A tyrosine on a helix of the target, a Fur family ferric uptake regulator from Bacillota, offered a binder both an aromatic face and a hydrogen-bonding hydroxyl group.

The target sequence was: MLREDFERILKEHGLKKTKQRVLVLEALASCGDEHLTAEEIYEIVKAEFPEIGLATVYRTIQLLSGLGLVESIQLGDGYVRYEIGKIGGTEAHHHHHLICLECGKIISFRDDLLDELEKRIKESVSFQVINHEVKLYGYCEACLGQKCRIER

The starting design, a 72-residue minibinder, was: MDERELRREARRQLFRLLERYRITSFDPSKEEEYIEELKNRVRARGNGNEYSDEQLERLFFLYREILRARAQ

The two are predicted to dock like this:
Amino acid sequence: MLREDFERILKEHGLKKTKQRVLVLEALASCGDEHLTAEEIYEIVKAEFPEIGLATVYRTIQLLSGLGLVESIQLGDGYVRYEIGKIGGTEAHHHHHLICLECGKIISFRDDLLDELEKRIKESVSFQVINHEVKLYGYCEACLGQKCRIER
Amino acid sequence: MDERELRREARRQLFRLLERYRITSFDPSKEEEYIEELKNRVRARGNGNEYSDEQLERLFFLYREILRARAQ
């Protein structure tokens, strides 16, 4: 995505374009399926904005997360990781995280199966599901290829 | 761990403080509380040899430096 796209997205969400907002979005979008910690985002942003402070990066991440432009995943190790959220849409998107127990790799994918479950819940129970989050723990292909220990 | 990696680790630990306590503005009067919080987290990790005593002293020094830079 081009920097102009991020500026337009910020405007569509009622935000002034600022250097730190654009750079945070750009950092997350440029990393594909990688999930970045706040420190990793800071390193990328600081390369183009050397005067930026740590708290400013954190506040920017929190602002963008509150608007759904950035999503967070919290693992049991106490570290929060961030990824690009929905861009240019108002649709609710469900996605799943597969977490490798050996190397810590996080794989994101989308599946319509839980959309069907939510539909059934609405039809059979007077409850409107707004969102869900699924985390599955296992071993990535690389770690299985190394004959990693698999717990039952 | 060399000096660059220790400085990066100090930053990671600072972000962890911010995220854990949802801190958006550092209070300079709490500098020692923030450092003691890090020391407690490091002590709780007591298994393994992630850091030598020298590396820990350096880590705490760098963390304090970053806290003071943010207060300015």
């Amino acid at each position: 995505m081009l920097r102009e796209d991020f500026e337009r997205i910020l405007k569509e969400h009622g935000l002034k374009k600022t250097k730190q907002r654009v750079l945070v979005l750009e950092a997350l979008a440029s990393c594909g399926d990688e999930h970045l910690t706040a420190e990793e985002i800071y390193e990328i942003v600081k390369a183009e904005f050397p005067e930026i402070g740590l708290a400013t990066v954190y506040r920017t991440i929190q602002l963008l997360s509150g608007l759904g432009l950035v999503e967070s995943i919290q693992l049991g190790d106490g570290y929060v990781r961030y990824e690009i959220g929905k861009i240019g849409g108002t649709e609710a998107h469900h996605h799943h995280h597969l977490i490798c127990l050996e190397c810590g790799k996080i794989i994101s994918f989308r599946d319509d199966l839980l959309d069907e479950l939510e539909k059934r819940i609405k039809e059979s129970v007077s409850f409107q599901v707004i969102n869900h989050e699924v985390k599955l723990y296992g071993y990535c292909e690389a770690c299985l290829g190394q004959k990693c220990r698999i717990e039952r | 761990m060399d000096e660059r990696e220790l400085r990066r680790e100090a930053r990671r630990q600072l972000f962890r403080l911010l995220e854990r306590y949802r801190i958006t503005s550092f209070d300079p009067s709490k500098e020692e509380e923030y450092i003691e919080e890090l020391k407690n987290r490091v002590r709780a990790r007591g298994n393994g040899n992630e850091y030598s005593d020298e590396q820990l002293e350096r880590l705490f020094f760098l963390y304090r430096e970053i806290l003071r830079a943010r207060a300015q």

All structures and binding effects described here were model predictions, and experiments might show something different.

The binder's first helix laid Phe15, Leu18 and Glu19 against that tyrosine, Tyr58, while its Arg8 and Arg11 formed salt bridges to an acidic patch comprising target Glu39 and Glu43. Binder Leu14 and Ile66 rested on target Leu54, and binder Gln13 and Arg16 met Tyr79 in a target loop.

With methionine in place of Leu18 in the first helix, predicted binding was greatly improved. The leucine had packed only against target Tyr58. Methionine kept that contact, reached target Leu54 and Ala55, and made a backbone hydrogen bond to Tyr58, against which binder Thr24 also settled. The longer, unbranched chain probably followed this nonpolar surface more closely. The mutant became the current lead.

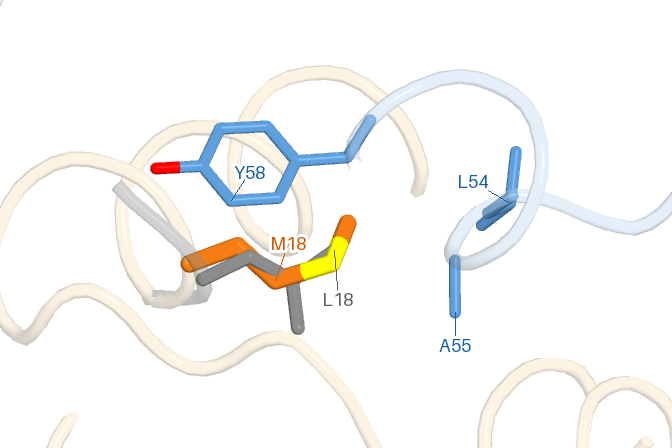
Methionine (orange) in place of Leu18 (gray), with target Leu54, Ala55 and Tyr58 in blue. Here and below, any dashes link polar atoms that lie close in one sampled model; the text counts only contacts that most of the models share.

Histidine in place of Arg12, on the same helix, was expected to give a much weaker binder. The arginine had lain against target Glu39, and the mutant could not be placed reliably on the target. Shorter and mostly uncharged, histidine was presumably a poor partner for the acidic patch.

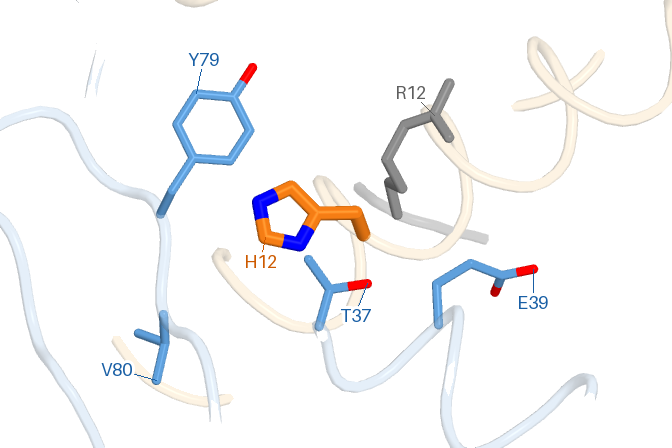
Histidine in place of Arg12, near target Thr37, Glu39, Tyr79 and Val80.

A mutant with tyrosine in place of Phe15 was far inferior by the score. The phenylalanine had nestled among target Ala38, Glu39, Tyr42, Leu54, Val57 and Tyr58. No dependable complex emerged with tyrosine, suggesting that this pocket lacked either room or a polar partner for the added hydroxyl.

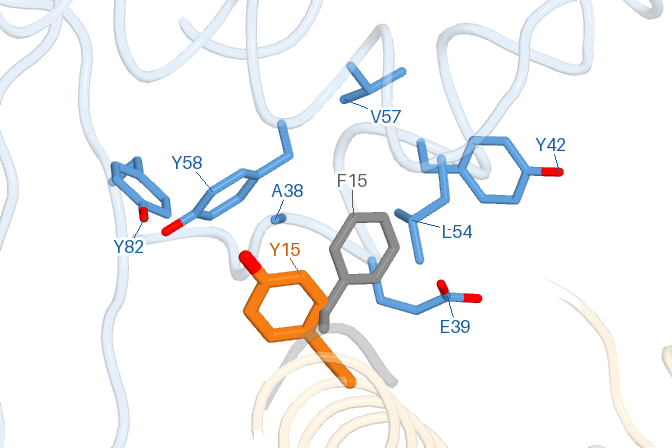
Tyrosine in place of Phe15, among target residues including Ala38, Tyr42, Leu54 and Tyr58.

Aspartate in place of Glu19, a helical turn further on, reduced predicted binding. Glutamate had touched target Tyr58 and Val80 and hydrogen-bonded to Tyr82. Aspartate engaged only Tyr58, through packing and a hydrogen bond. Binder Thr24 also left Tyr58, although Arg12 gained contact with target Tyr79. Since the charge was conserved, shorter reach was the likely fault.

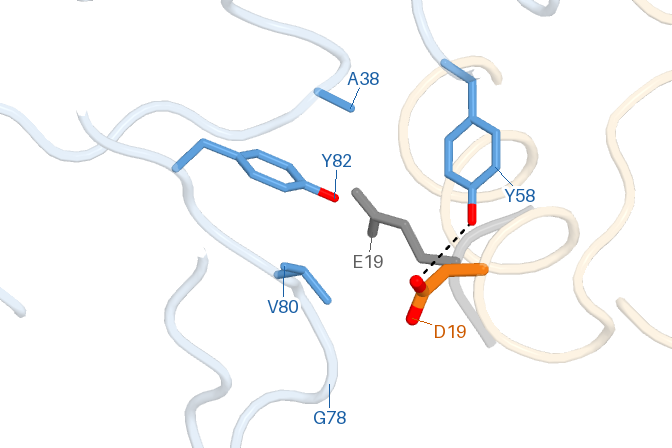
Aspartate in place of Glu19, beside target Tyr58, Val80 and Tyr82.

In the third helix, valine in place of Arg70 sharply reduced predicted binding. Arginine had only grazed target Leu54, whereas valine packed against it, and binder Arg8 and Arg11 gained contacts with the acidic patch. These gains did not explain the result; lost positive charge or valine's low helix propensity may have mattered.

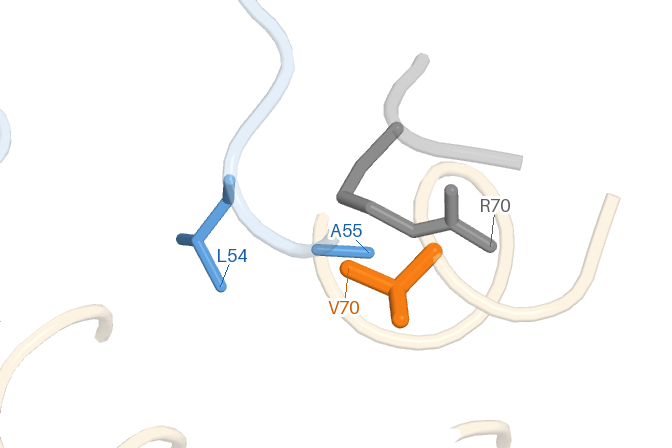
Valine in place of Arg70, next to target Leu54 and Ala55.

The mutant with alanine in place of Arg16, in the first helix, was expected to be a stronger binder and became the current lead. Alanine gave up arginine's hydrogen bond to target Tyr79 but still touched that residue. Binder Arg12 now leaned on Tyr79 too, while Thr24 lost contact with target Tyr58. A small, helix-favoring residue apparently suited the space beside this loop.

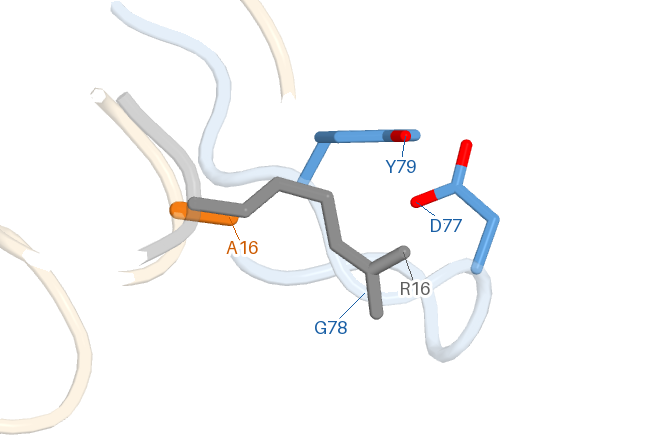
Alanine in place of Arg16, alongside target Asp77, Gly78 and Tyr79.

Predicted binding was essentially unchanged by asparagine in place of Arg22, in a binder loop. A glancing contact with target Tyr58 became a hydrogen bond, while binder Arg12 slipped off target Tyr79. A peripheral hydrogen bond may have gained little over one to water, and the substitution was not kept.

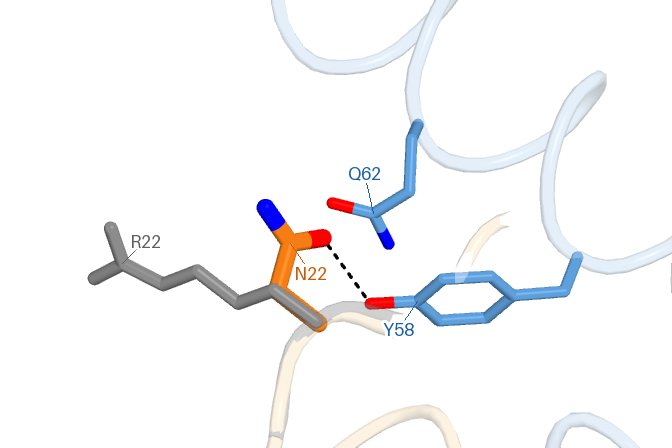
Asparagine in place of Arg22, with target Tyr58 and Gln62.

Arginine in place of Glu9, in the first helix, proved far inferior by the score. The glutamate had merely brushed target Tyr79, yet the mutant had no trustworthy bound arrangement. So slight a contact could not account for this; reversing a charge may have unsettled a helix already crowded with arginines.

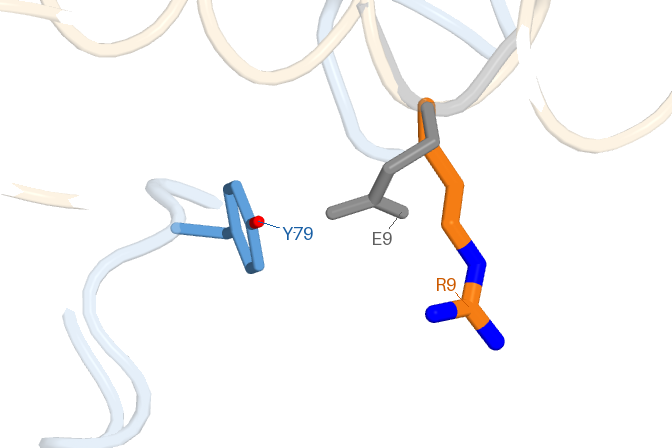
Arginine in place of Glu9, overlaid on the earlier design's pose near target Tyr79.

With glycine in place of Ala16, the design was expected to be a much weaker binder. The position lost its contact with target Tyr79, as did binder Arg12. Target Glu39 also lost its salt bridge to Arg12 and its packing with Arg8. Such spreading losses suggested that flexible glycine had loosened the helix.

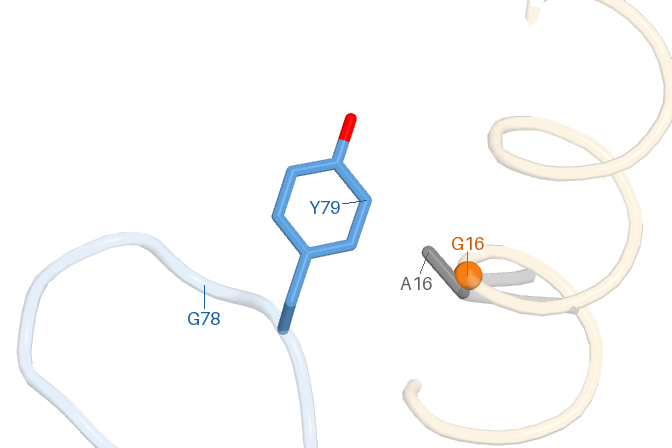
Glycine in place of Ala16, beside target Gly78 and Tyr79.

Methionine in place of Phe15 greatly reduced predicted binding. Where the ring had sat between target Tyr42, Leu54 and Tyr58, no convincing fit was found for the mutant. Nonpolar character alone seemed insufficient for a pocket that had held a flat, rigid group.

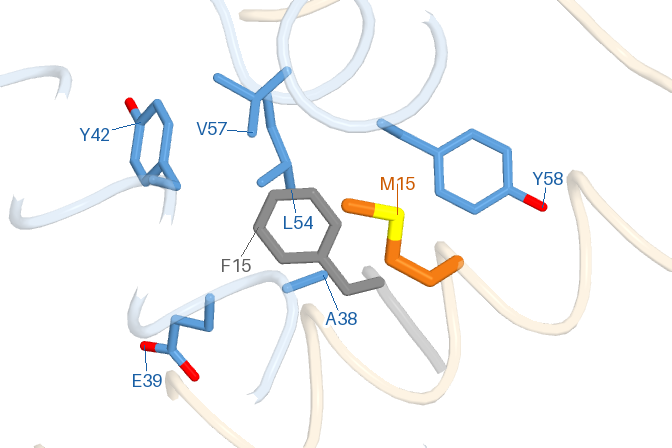
Methionine in place of Phe15, among target Ala38, Glu39, Tyr42, Leu54, Val57 and Tyr58.

By the score, asparagine in place of Phe15 was far inferior to the current lead. Phenylalanine's broad packing gave way to an uncertain binding mode. A small polar amide could probably neither fill the pocket nor repay the cost of shedding its water.

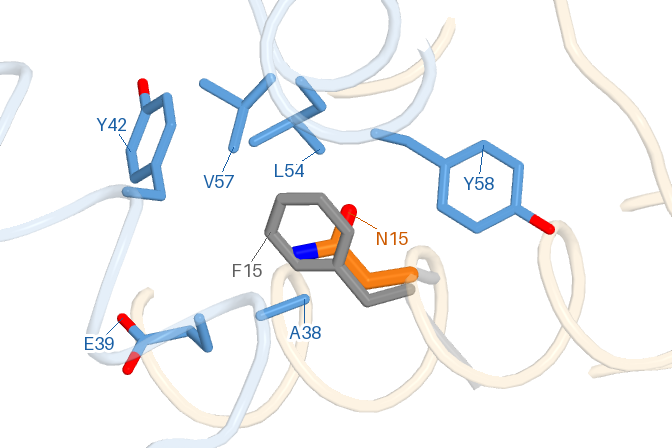
Asparagine in place of Phe15, superimposed on the earlier design's pose by target Tyr42, Leu54 and Tyr58.

Phenylalanine in place of Glu19 was expected to make a far weaker binder. The mutant could not be positioned with confidence. A bulky, uncharged ring had no means of reproducing the hydrogen bond to target Tyr82, and may have fitted poorly between Tyr58 and Val80.

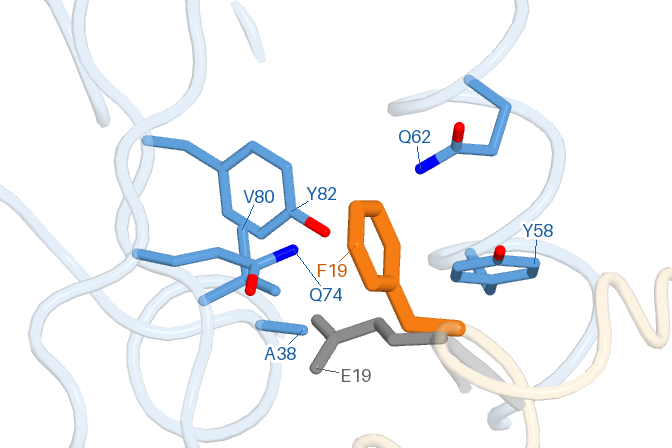
Phenylalanine in place of Glu19, overlaid on the earlier design's pose near target Tyr58, Val80 and Tyr82.

In the second helix, leucine in place of Ile35 reduced predicted binding. Neither residue touched the target consistently, but binder Arg12 lost its salt bridge to target Glu39, while Gln13 gained a hydrogen bond to target Tyr79. The effect was presumably indirect, perhaps through the binder's internal packing.

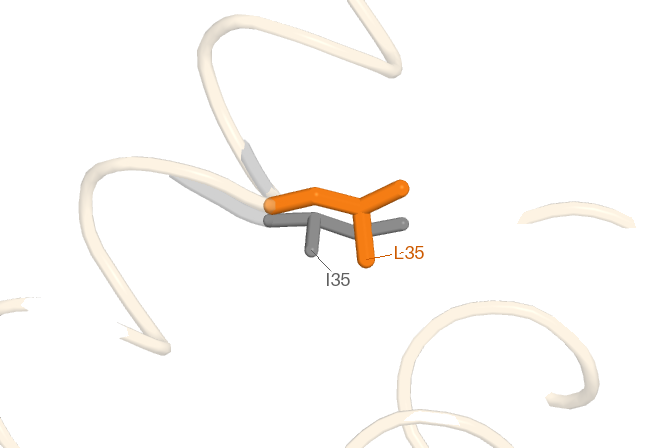
Leucine in place of Ile35, with no target residue close enough to be drawn.

Asparagine in place of Gln72, at the binder's C terminus, improved predicted binding, and this mutant became the current lead. The residue kept a backbone hydrogen bond to target Thr56 but lost the one joining their main chains, and binder Arg11 came near the like-charged target Lys46. These changes left the improvement unexplained.

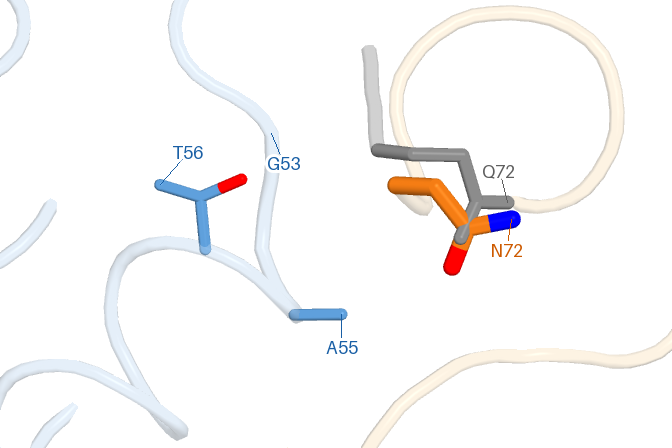
Asparagine in place of Gln72, with target Gly53, Ala55 and Thr56.

Predicted binding was greatly reduced with tyrosine in place of Glu19. Glutamate had linked target Tyr58, Val80 and Tyr82, whereas the mutant yielded no reliable complex. A hydroxyl did not rescue an aromatic ring here, which pointed to a need for glutamate's slender shape, its charge, or both.

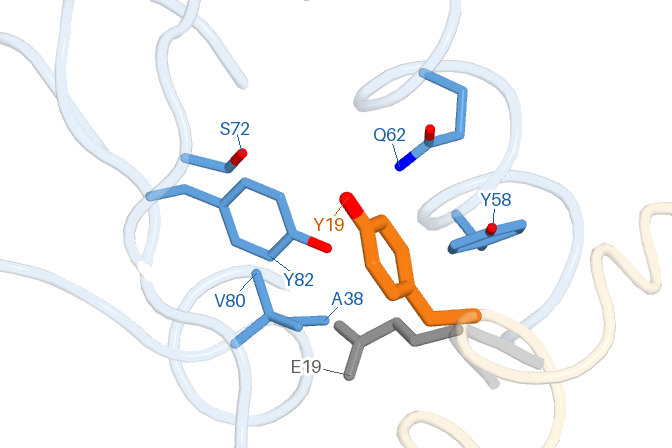
Tyrosine in place of Glu19, superimposed on the earlier design's pose beside target Tyr58, Val80 and Tyr82.

Serine in place of Arg22 left predicted binding about the same and was not adopted. Like arginine, it only skimmed target Tyr58. Binder Phe26 gained contact with target Ala55, while Ala16 and Arg45 parted from target Tyr79 and Arg8 stopped packing against target Glu43. This loop position appeared tolerant of different polar residues.

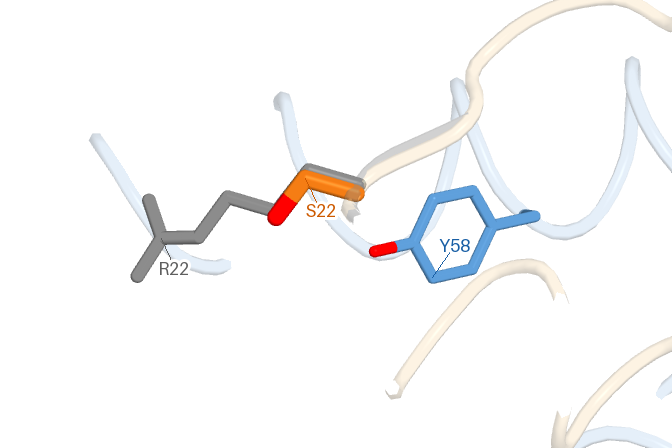
Serine in place of Arg22, near target Tyr58.

The best design carried methionine in place of Leu18, alanine in place of Arg16 and asparagine in place of Gln72. It had a confidently modelled interface and was expected to be a much stronger binder than the starting design.

Its sequence was: MDERELRREARRQLFALMERYRITSFDPSKEEEYIEELKNRVRARGNGNEYSDEQLERLFFLYREILRARAN

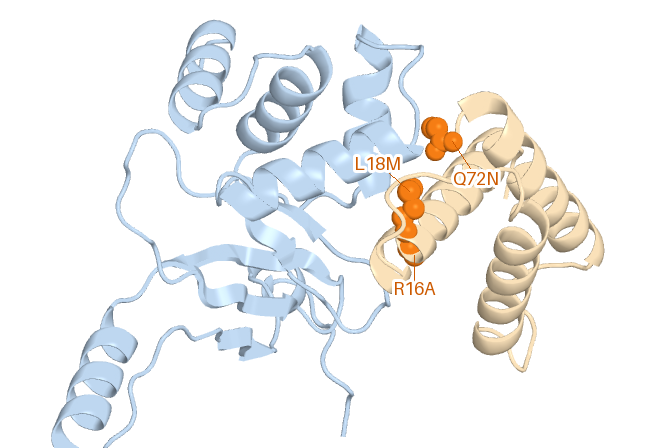
The whole final complex, with the target pale blue, the binder pale orange and the substituted side chains as orange spheres.

Against this target, the predictions favored a binder helix that presented phenylalanine at position 15 to the pocket around target Tyr42, Leu54 and Tyr58, and a long, flexible nonpolar chain at 18 to Leu54, Ala55 and Tyr58. At 19 they favored glutamate, long enough to reach target Tyr82, and at 16 alanine over arginine or glycine. Binder arginines 8, 11 and 12 faced the acidic patch, though only Arg12 was tested. Near the C terminus, where the binder's backbone hydrogen-bonded to target Leu54 through Thr56, Arg70 and Asn72 were preferred, while position 22 mattered little. The substitutions to avoid were a hydroxylated or nonaromatic residue at 15, a shorter or aromatic one at 19, glycine at 16, histidine at 12 and valine at 70. Even with little or no target contact, Glu9 and Ile35 were better retained than exchanged for arginine and leucine, respectively.